The target is large ribosomal subunit protein uL30 from unclassified Acidobacteriota.

Target sequence: MSAAKKKQKTLTIQQVKSGIGRPEKHKKVLKSLGFTRLNQVRELADAPQIRGQIGKIPHLVVILGEEDAK

Starting antibody Fv, with VH and VL each numbered sequentially: VH: EVQLVQSGRGLVRPGGSLRLSCAASGFTFSDTIMSWVRQGPGMGLEWVSTILETGNSSYYVDSVKGRFTISRDNSKDTLFLHMTSLRAEDTAVYYCAKKAQNIASPLVFDSWGQGTLVTVSS VL: DIVMTQSPSTLSASVGDRVTITCRASQSIKDDLAWYQQKPGKAPKLLMYKASNLHTGVPSRFSGSGSGTEFTLTISSLQTDDFATYYCQKPSLSSSTFGPGTKVEIK

Computed backbone of the complex, before any changes:
């Protein structure tokens, strides 16, 4: 049984399309989100900076879920 | 060819335990999000659990939290569901399912196992 | 959590009929909706994703539409292979929700 406590929200995101053949600034955004390969899943803090980066490449990265921190 | 081959049927009394397995082939298992979905007799589909590709994170429907544990062995391309404290309402066919990859869609399941019947009865 | 409903619960139709199945979400899910077909004794089979995208290998007589809270699956000319139960799904990492199903039966 867990005690009540404040939890940081997380985003679970996945690279769903390759960065190959894309503009260099899109490849840099993929790298800044920590992606190194297609299909990789990342769990990141839900923060405005992170959502902003995801928004720059909505055709390459999808949000799978928004969860409370574990 | 993608294949998900599940363990055989289980019969267990209330309060009992059972571990289901799902052997994967035809895709890179260690890159793939996996789920269990169940279907009670004459009932619709109910999502049960999801595990991320590394096994570091897992998610459960409320009715099974604390009783069921999803796990994976990426060296053997195998998904598991360990069920404890089983109840009559857990009686269902349990399917393993894989997330579709390389599409900009959230967790849709493009391949399913054949199903494992679990019967919980006195 | 999002509640999914489907209508009708059961539908009787003849080969060649145009069939429409409706799925409703309790709050907007934009276009994030999938459809599955299930025959008795078989695992479900993905038909459509993102409301209107046909999955590979699914016959073109299946089509999907809708956004927000109301979605439809249409079979333009029903075939014998299409008598099955159809489920919509709101995909989610932690709370994926299926509709209750629509059974399409032979008239």
């Amino acid at each position: 049984m867990s005690a009540a406590k404040k939890k940081q929200k997380t985003l679970t995101i996945q690279q769903v399309k390759s960065g190959i053949g894309r503009p260099e600034k899109h490849k840099k955004v993929l790298k800044s989100l920590g992606f190194t390969r297609l299909n990789q899943v990342r769990e990141l803090a839900d923060a405005p900076q992170i959502r902003g980066q995801i928004g720059k490449i909505p055709h390459l990265v999808v949000i799978l879920g928004e969860e409370d921190a574990k | 060819e993608v294949q998900l081959v599940q363990s055989g049927r289980g019969l267990v009394r209330p309060g009992g335990s059972l571990r289901l397995s799902c052997a994967a082939s035809g895709f890179t298992f260690s890159d793939t999000i996996m789920s269990w979905v169940r279907q009670g007799p004459g009932m619709g589909l109910e999502w049960v659990s999801t595990i991320l590709e590394t096994g570091n994170s897992s998610y459960y429907v409320d009715s099974v939290k604390g009783r069921f544990t999803i796990s994976r062995d990426n060296s053997k391309d195998t998904l598991f569901l360990h069920m404890t404290s089983l109840r009559a309402e857990d009686t269902a066919v349990y399917y393993c399912a894989k997330k579709a990859q390389n599409i900009a869609s959230p967790l849709v399941f493009d391949s399913w196992g054949q199903g494992t019947l679990v019967t919980v009865s006195s | 959590d999002i509640v999914m409903t489907q209508s009708p619960s059961t539908l009787s139709a003849s080969v060649g009929d145009r069939v429409t199945i409706t799925c409703r979400a309790s709050q907007s899910i934009k276009d994030d909706l999938a459809w599955y077909q299930q025959k008795p004794g078989k695992a479900p089979k993905l038909l459509m994703y993102k409301a209107s995208n046909l999955h590979t290998g699914v016959p073109s007589r299946f089509s999907g539409s809708g956004s927000g809270t109301e979605f439809t699956l249409t079979i333009s000319s029903l075939q014998t292979d299409d008598f099955a139960t159809y489920y919509c799904q709101k995909p989610s990492l932690s709370s994926s929700t299926f509709g209750p199903g629509t059974k399409v039966e032979i008239k």

Every structure here is a computed model, and every verdict on binding is a prediction rather than a measurement.

## Step 1: VH position 107

Mutating VH leucine 107 to phenylalanine is predicted to undermine the interaction severely. The leucine, in CDR-H3, only grazes the target's Leu64, and with phenylalanine the complex can no longer be modeled with confidence. The rigid ring may be too bulky here, but there is no reliable structure to confirm that. The starting design stays.

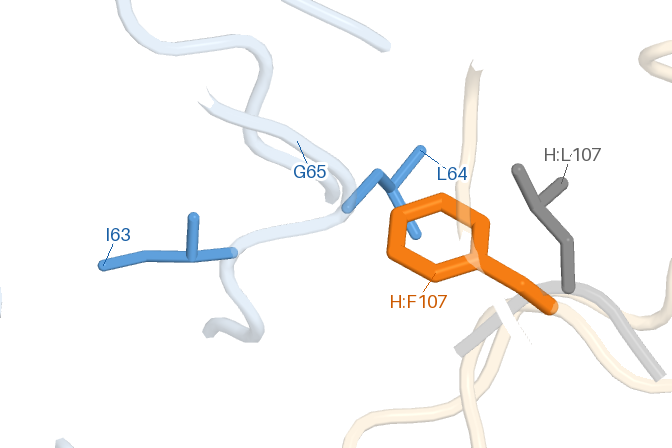
VH leucine 107 to phenylalanine, overlaid on the earlier pose, with the old side chain in gray, the new one in orange and the target's Ile63, Leu64 and Gly65 in blue. Throughout, dashed lines are the polar contacts of just the one model drawn; a bond that most other predictions lack is treated as absent in the text.

## Step 2: VH position 56

Relative to the best design so far, VH asparagine 56 to serine gives a better predicted binder. The asparagine, in CDR-H2, has no lasting contact with the target, whereas serine hydrogen bonds to the target's Glu43. A short hydroxyl side chain seems well placed to meet that carboxylate. The backbone of VH Asn102 also gains a hydrogen bond to the target's Lys17. Serine carries forward.

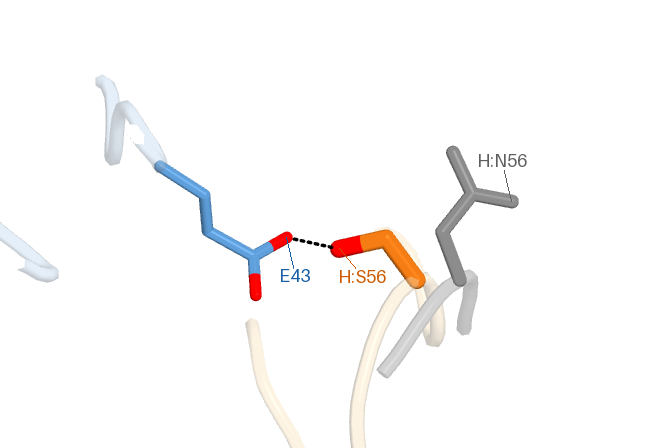
VH asparagine 56 to serine beside the target's Glu43.

## Step 3: VH positions 53 and 104

After VH glutamate 53 to aspartate and VH alanine 104 to leucine, predicted binding improves greatly. In CDR-H2, the shorter aspartate still rests against the target's Val41 but gives up a hydrogen bond to its backbone. In CDR-H3, alanine only brushes the target's Val16 and Val62, while leucine settles against Val16 and His59.

Nearby, VH Lys99 now contacts the target's Leu64, and VH Gln101 and Asn102 hydrogen bond to its Gln14 and Asn39, respectively. Fuller hydrophobic packing is a plausible explanation, but neither mutation is tested alone. Both are kept.

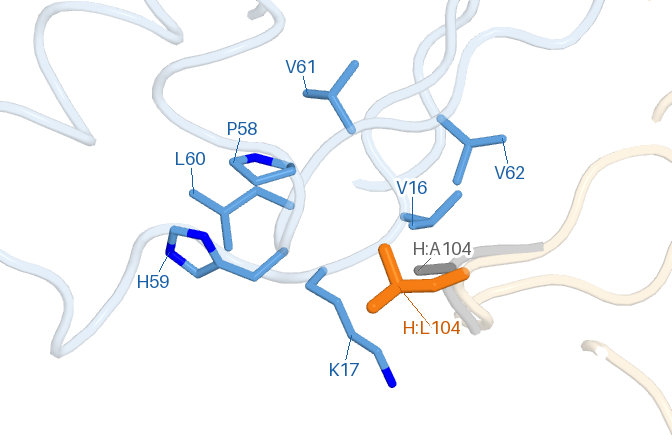
VH alanine 104 to leucine, with the target's Val16, Lys17 and Pro58 through Val62.

## Step 4: VH positions 56 and 57

With VH serine 56 to histidine and VH serine 57 to tyrosine, the modeled binder is likely much looser than the best design so far. Both serines hydrogen bond to the target's Glu43, and Ser57 also reaches its Lys70. Histidine makes no stable contact, and tyrosine merely leans on Glu43.

VH Asp31 also loses its salt bridge to the target's Arg37, and VH Leu52 comes away from Thr12 and Glu43. Together, the rings may keep CDR-H2 from sitting close. The serines stay.

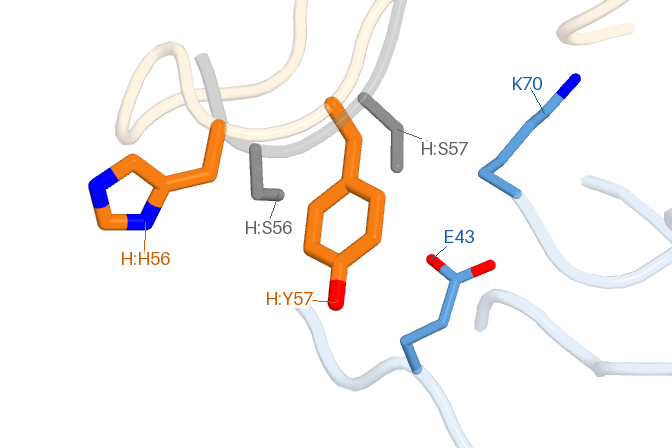
VH serine 56 to histidine and serine 57 to tyrosine, with the target's Glu43 and Lys70.

## Step 5: VH position 102

Mutating VH asparagine 102 to aspartate weakens the predicted interaction. This CDR-H3 residue keeps its backbone hydrogen bond to the target's Lys17 but loses the one to Asn39. Aspartate has nearly the same shape but lacks the amide's hydrogen bond donor, which may be what Asn39 needs. The links from VH Asp31 to the target's Arg37 and from VH Gln101 to its Gln14 also go. Asparagine is retained.

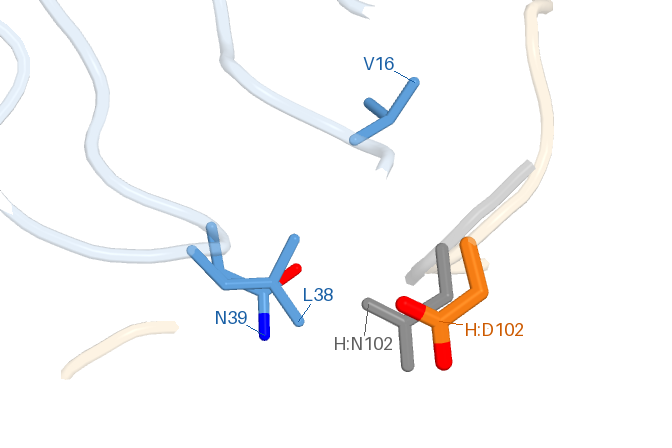
VH asparagine 102 to aspartate near the target's Val16, Leu38 and Asn39.

## Step 6: VL position 93

Compared with the best design so far, VL leucine 93 to phenylalanine makes a far poorer predicted binder. The leucine, in CDR-L3, lies against the target's Thr12 and Gly65, and its backbone hydrogen bonds to that of Leu64. Phenylalanine touches all these residues, and VH Pro106 gains packing with Leu64. However, the backbone bond disappears, as does a hydrogen bond from VL Ser94 to the target's Glu67. The ring probably nudges the loop out of position, so leucine stays.

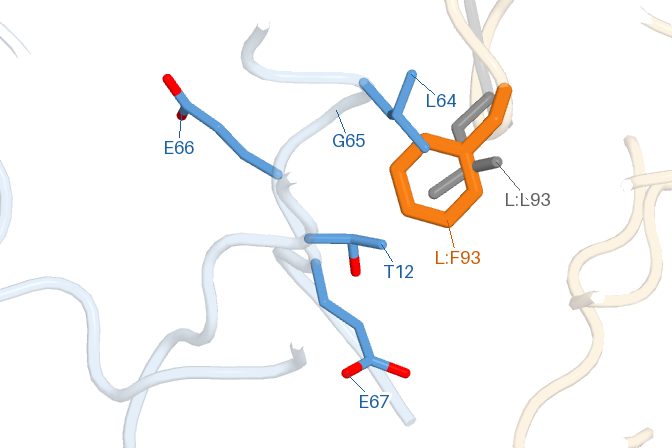
VL leucine 93 to phenylalanine, with the target's Thr12 and Leu64 through Glu67.

## Step 7: VH position 104 and VL position 92

After VH leucine 104 to isoleucine and VL serine 92 to asparagine, predicted binding is about the same. Isoleucine preserves the packing with the target's Val16 and His59 and adds Lys17. At VL 92, either residue only skims the target's Leu64. Both swaps look conservative, though opposing effects could be canceling out. Neither is adopted.

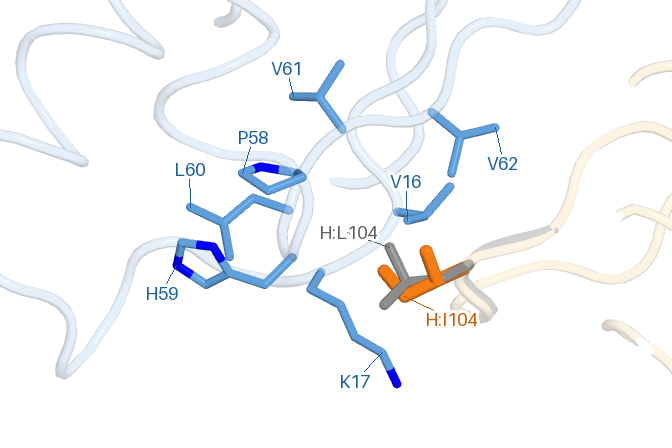
VH leucine 104 to isoleucine, with the target's Val16, Lys17 and Pro58 through Val62.

## Step 8: VH positions 53 and 106

The variant with VH aspartate 53 to lysine and VH proline 106 to methionine is expected to bind much more loosely. Beforehand, the aspartate rests on the target's Val41, and the CDR-H3 proline lightly touches its Val62, Ile63 and Leu64. Afterward, there is no trustworthy model of the complex. Reversing a charge or replacing a rigid proline with a long, flexible residue could each do harm, and this step cannot separate them. Both are dropped.

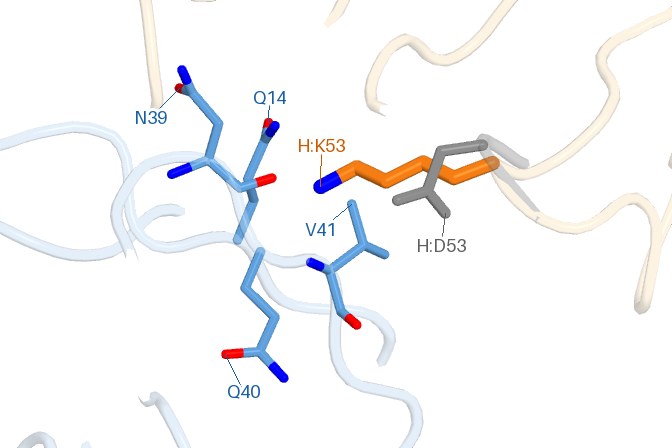
VH aspartate 53 to lysine, overlaid on the earlier pose, with the target's Gln14, Asn39, Gln40 and Val41.

## Step 9: VH position 106

Mutating VH proline 106 to threonine leaves the predicted interaction essentially undisturbed. Threonine makes the same glancing contact with the target's Val62, Ile63 and Leu64. Proline's ring therefore seems dispensable, at least when the replacement is compact and uncharged. With nothing gained, proline stays.

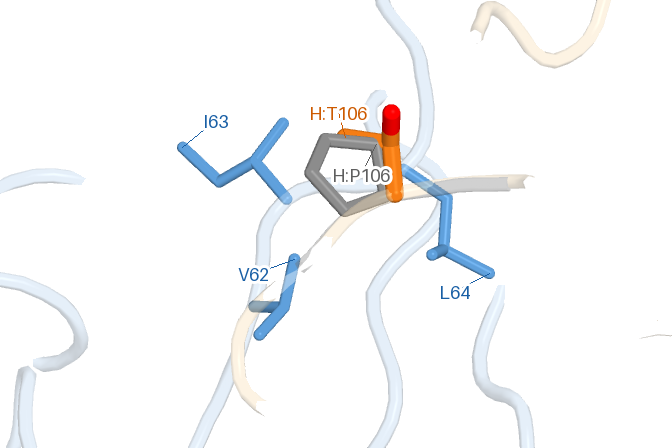
VH proline 106 to threonine alongside the target's Val62, Ile63 and Leu64.

## Step 10: VH position 56

Against the best design so far, VH serine 56 to tryptophan yields a poorer predicted binder. The hydrogen bond to the target's Glu43 is lost, and the large indole finds no lasting contact in return. Asparagine and histidine also fail to engage here, which suggests that the site suits a small hydrogen bond donor. Serine is retained.

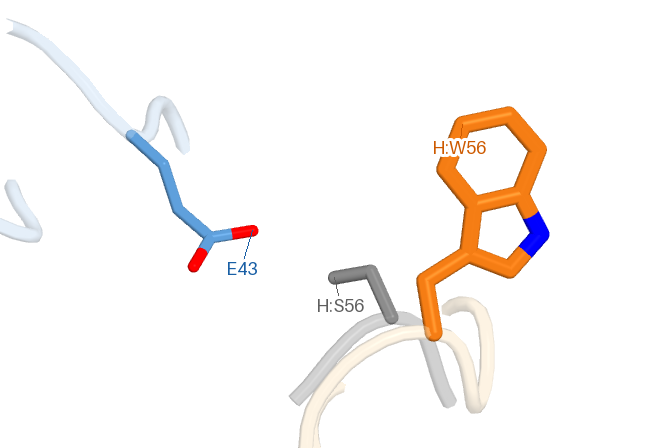
VH serine 56 to tryptophan near the target's Glu43.

## Step 11: VH position 33

Predicted binding falls after VH isoleucine 33 to methionine. The isoleucine, in CDR-H1, sits against the target's Val41. Methionine keeps that contact and extends to Leu64, but VH Lys99 loses its own packing there. The longer side chain may simply displace a neighbor while being more flexible than the branched one it replaces. Isoleucine stays.

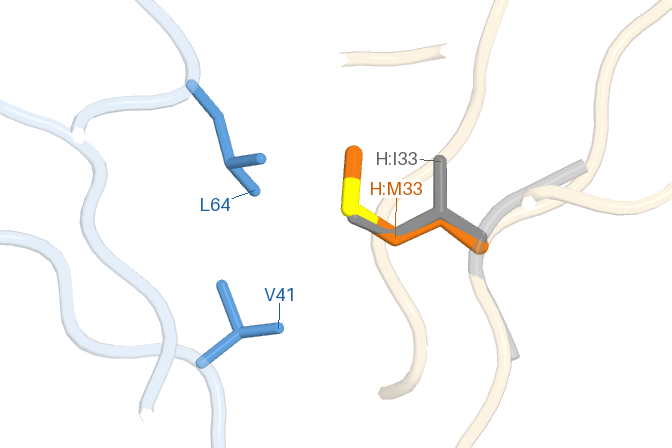
VH isoleucine 33 to methionine, with the target's Val41 and Leu64.

## Step 12: VH position 103

With VH isoleucine 103 to lysine, the modeled binder is likely far looser than the best design so far. The direct contacts hardly change: isoleucine brushes the target's Val16, and lysine brushes Val16 and Val62. Elsewhere in CDR-H3, though, VH Lys99 and Gln101 both lose their hydrogen bonds to the target's Gln14, and Lys99 leaves Leu64. Isoleucine may help hold the loop in shape, and it is kept.

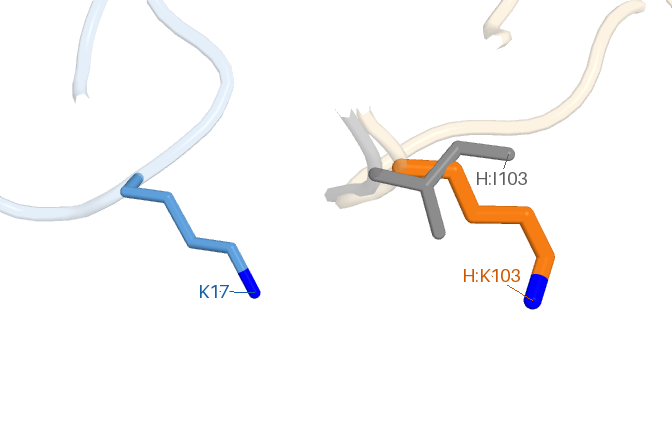
VH isoleucine 103 to lysine, shown with the target's Lys17.

## Step 13: VH position 59

Mutating VH tyrosine 59 to leucine badly undermines the predicted interaction. The tyrosine, in CDR-H2, lies against the target's Glu67, and the leucine variant has no dependable modeled pose. A broad ring with a polar tip may suit this charged surface better than a shorter, purely hydrophobic group. Tyrosine stays.

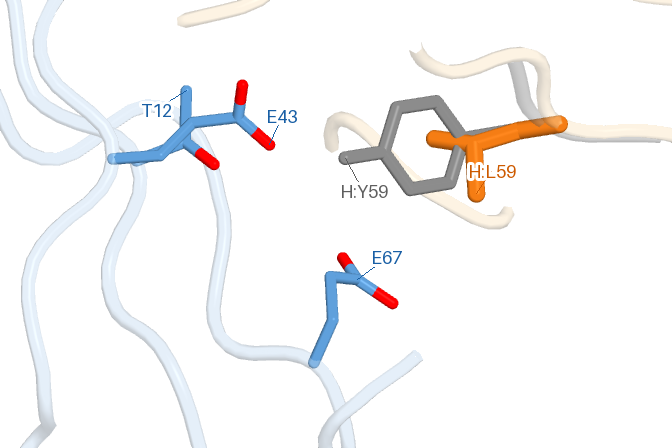
VH tyrosine 59 to leucine, overlaid on the earlier pose, with the target's Thr12, Glu43 and Glu67.

## Step 14: VH positions 103 and 106

Relative to the best design so far, VH isoleucine 103 to phenylalanine with VH proline 106 to glutamate gives a much poorer predicted binder. Phenylalanine only skims the target's Val16 and Val62. Glutamate reaches further than proline, contacting the target's Leu64 and hydrogen bonding to the Gly65 backbone, but it brings a negative charge close to Glu67.

VL Ser94 gains a hydrogen bond to the target's Asp68, while VH Tyr59, Gln101 and Asn102 lose their links to its Glu67, Gln14 and Asn39, respectively. Charge repulsion and a reshaped CDR-H3 could both contribute. Neither mutation carries forward.

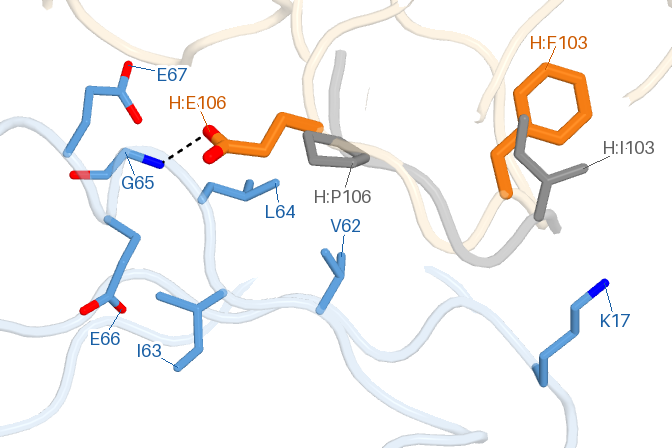
VH isoleucine 103 to phenylalanine and proline 106 to glutamate, with the target's Lys17 and Val62 through Glu67.

## Step 15: VH position 107

After VH leucine 107 to valine, predicted binding improves. In this design neither side chain stays in touch with the target, so contacts do not explain the gain. Given the result with phenylalanine in step 1, a smaller residue may let CDR-H3 settle more comfortably. Valine carries forward.

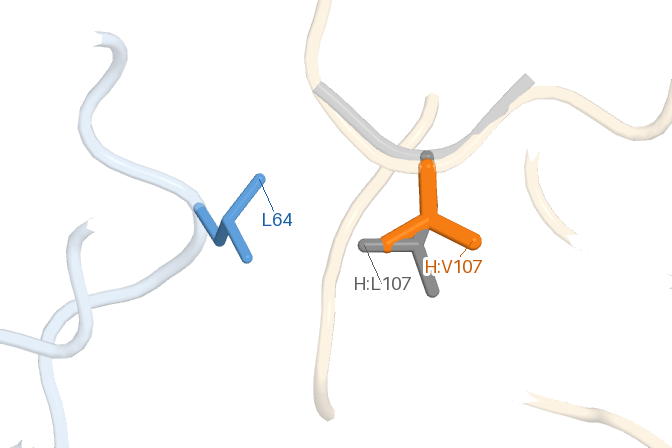
VH leucine 107 to valine, shown with the target's Leu64.

## Step 16: VH positions 56 and 104

The variant with VH serine 56 to tryptophan and VH leucine 104 to proline is expected to bind far more loosely than the best design so far. Tryptophan again forfeits the hydrogen bond to the target's Glu43. Proline replaces leucine's packing on the target's Val16 and His59 with faint contacts to Val16, Lys17 and Val62. Tryptophan alone costs less in step 10, so proline probably adds to the loss. Both are dropped.

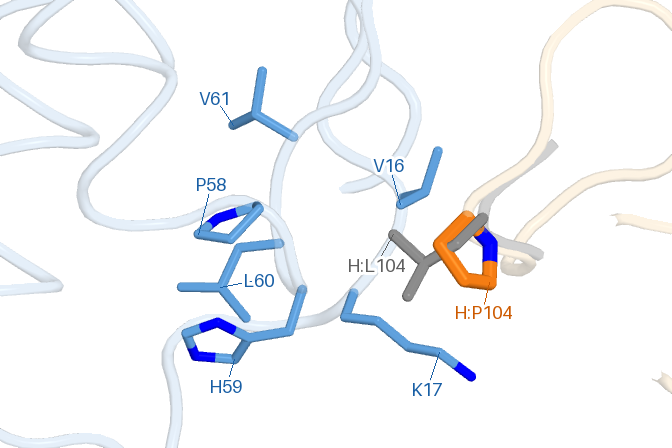
VH leucine 104 to proline, with the target's Val16, Lys17 and Pro58 through Val61.

## What this target wants

The best design overall comes from step 15 and carries four VH mutations: glutamate 53 to aspartate, asparagine 56 to serine, alanine 104 to leucine and leucine 107 to valine. Its interface is modeled with confidence, and it is predicted to bind far better than the starting design.

Final sequence: VH: EVQLVQSGRGLVRPGGSLRLSCAASGFTFSDTIMSWVRQGPGMGLEWVSTILDTGSSSYYVDSVKGRFTISRDNSKDTLFLHMTSLRAEDTAVYYCAKKAQNILSPVVFDSWGQGTLVTVSS VL: DIVMTQSPSTLSASVGDRVTITCRASQSIKDDLAWYQQKPGKAPKLLMYKASNLHTGVPSRFSGSGSGTEFTLTISSLQTDDFATYYCQKPSLSSSTFGPGTKVEIK

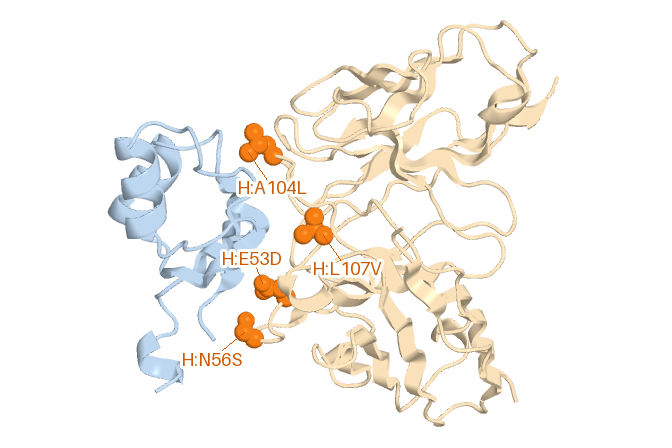
The final complex, with the target in pale blue, the binder in pale orange and the side chains that differ from the start as orange spheres.

The predictions favor an interface carried mostly by VH. Around the target's Val41, that means Ile33, Leu52 and Asp53, with Asp31 forming a salt bridge to Arg37. The target's Glu43 suits small hydroxyls at VH 56 and 57, and its Glu67 suits tyrosine at VH 59.

In CDR-H3, the models favor Lys99, Gln101 and Asn102 as hydrogen bond partners for the target's Gln14 and Asn39, and leucine or isoleucine at VH 104 against its Val16 and His59. Even with little direct contact, isoleucine is preferred at VH 103, proline or threonine at 106 and valine at 107. VL contributes Leu93, which lies against the target's Thr12 and Gly65 and pairs with the backbone of Leu64.

The predictions disfavor bulky rings at VH 56, VH 107 and VL 93, methionine at VH 33, and new charges at VH 102 or 103. An acidic residue near the target's Glu67 is also suspect. Extra contacts tend not to pay when they come at the cost of existing hydrogen bonds.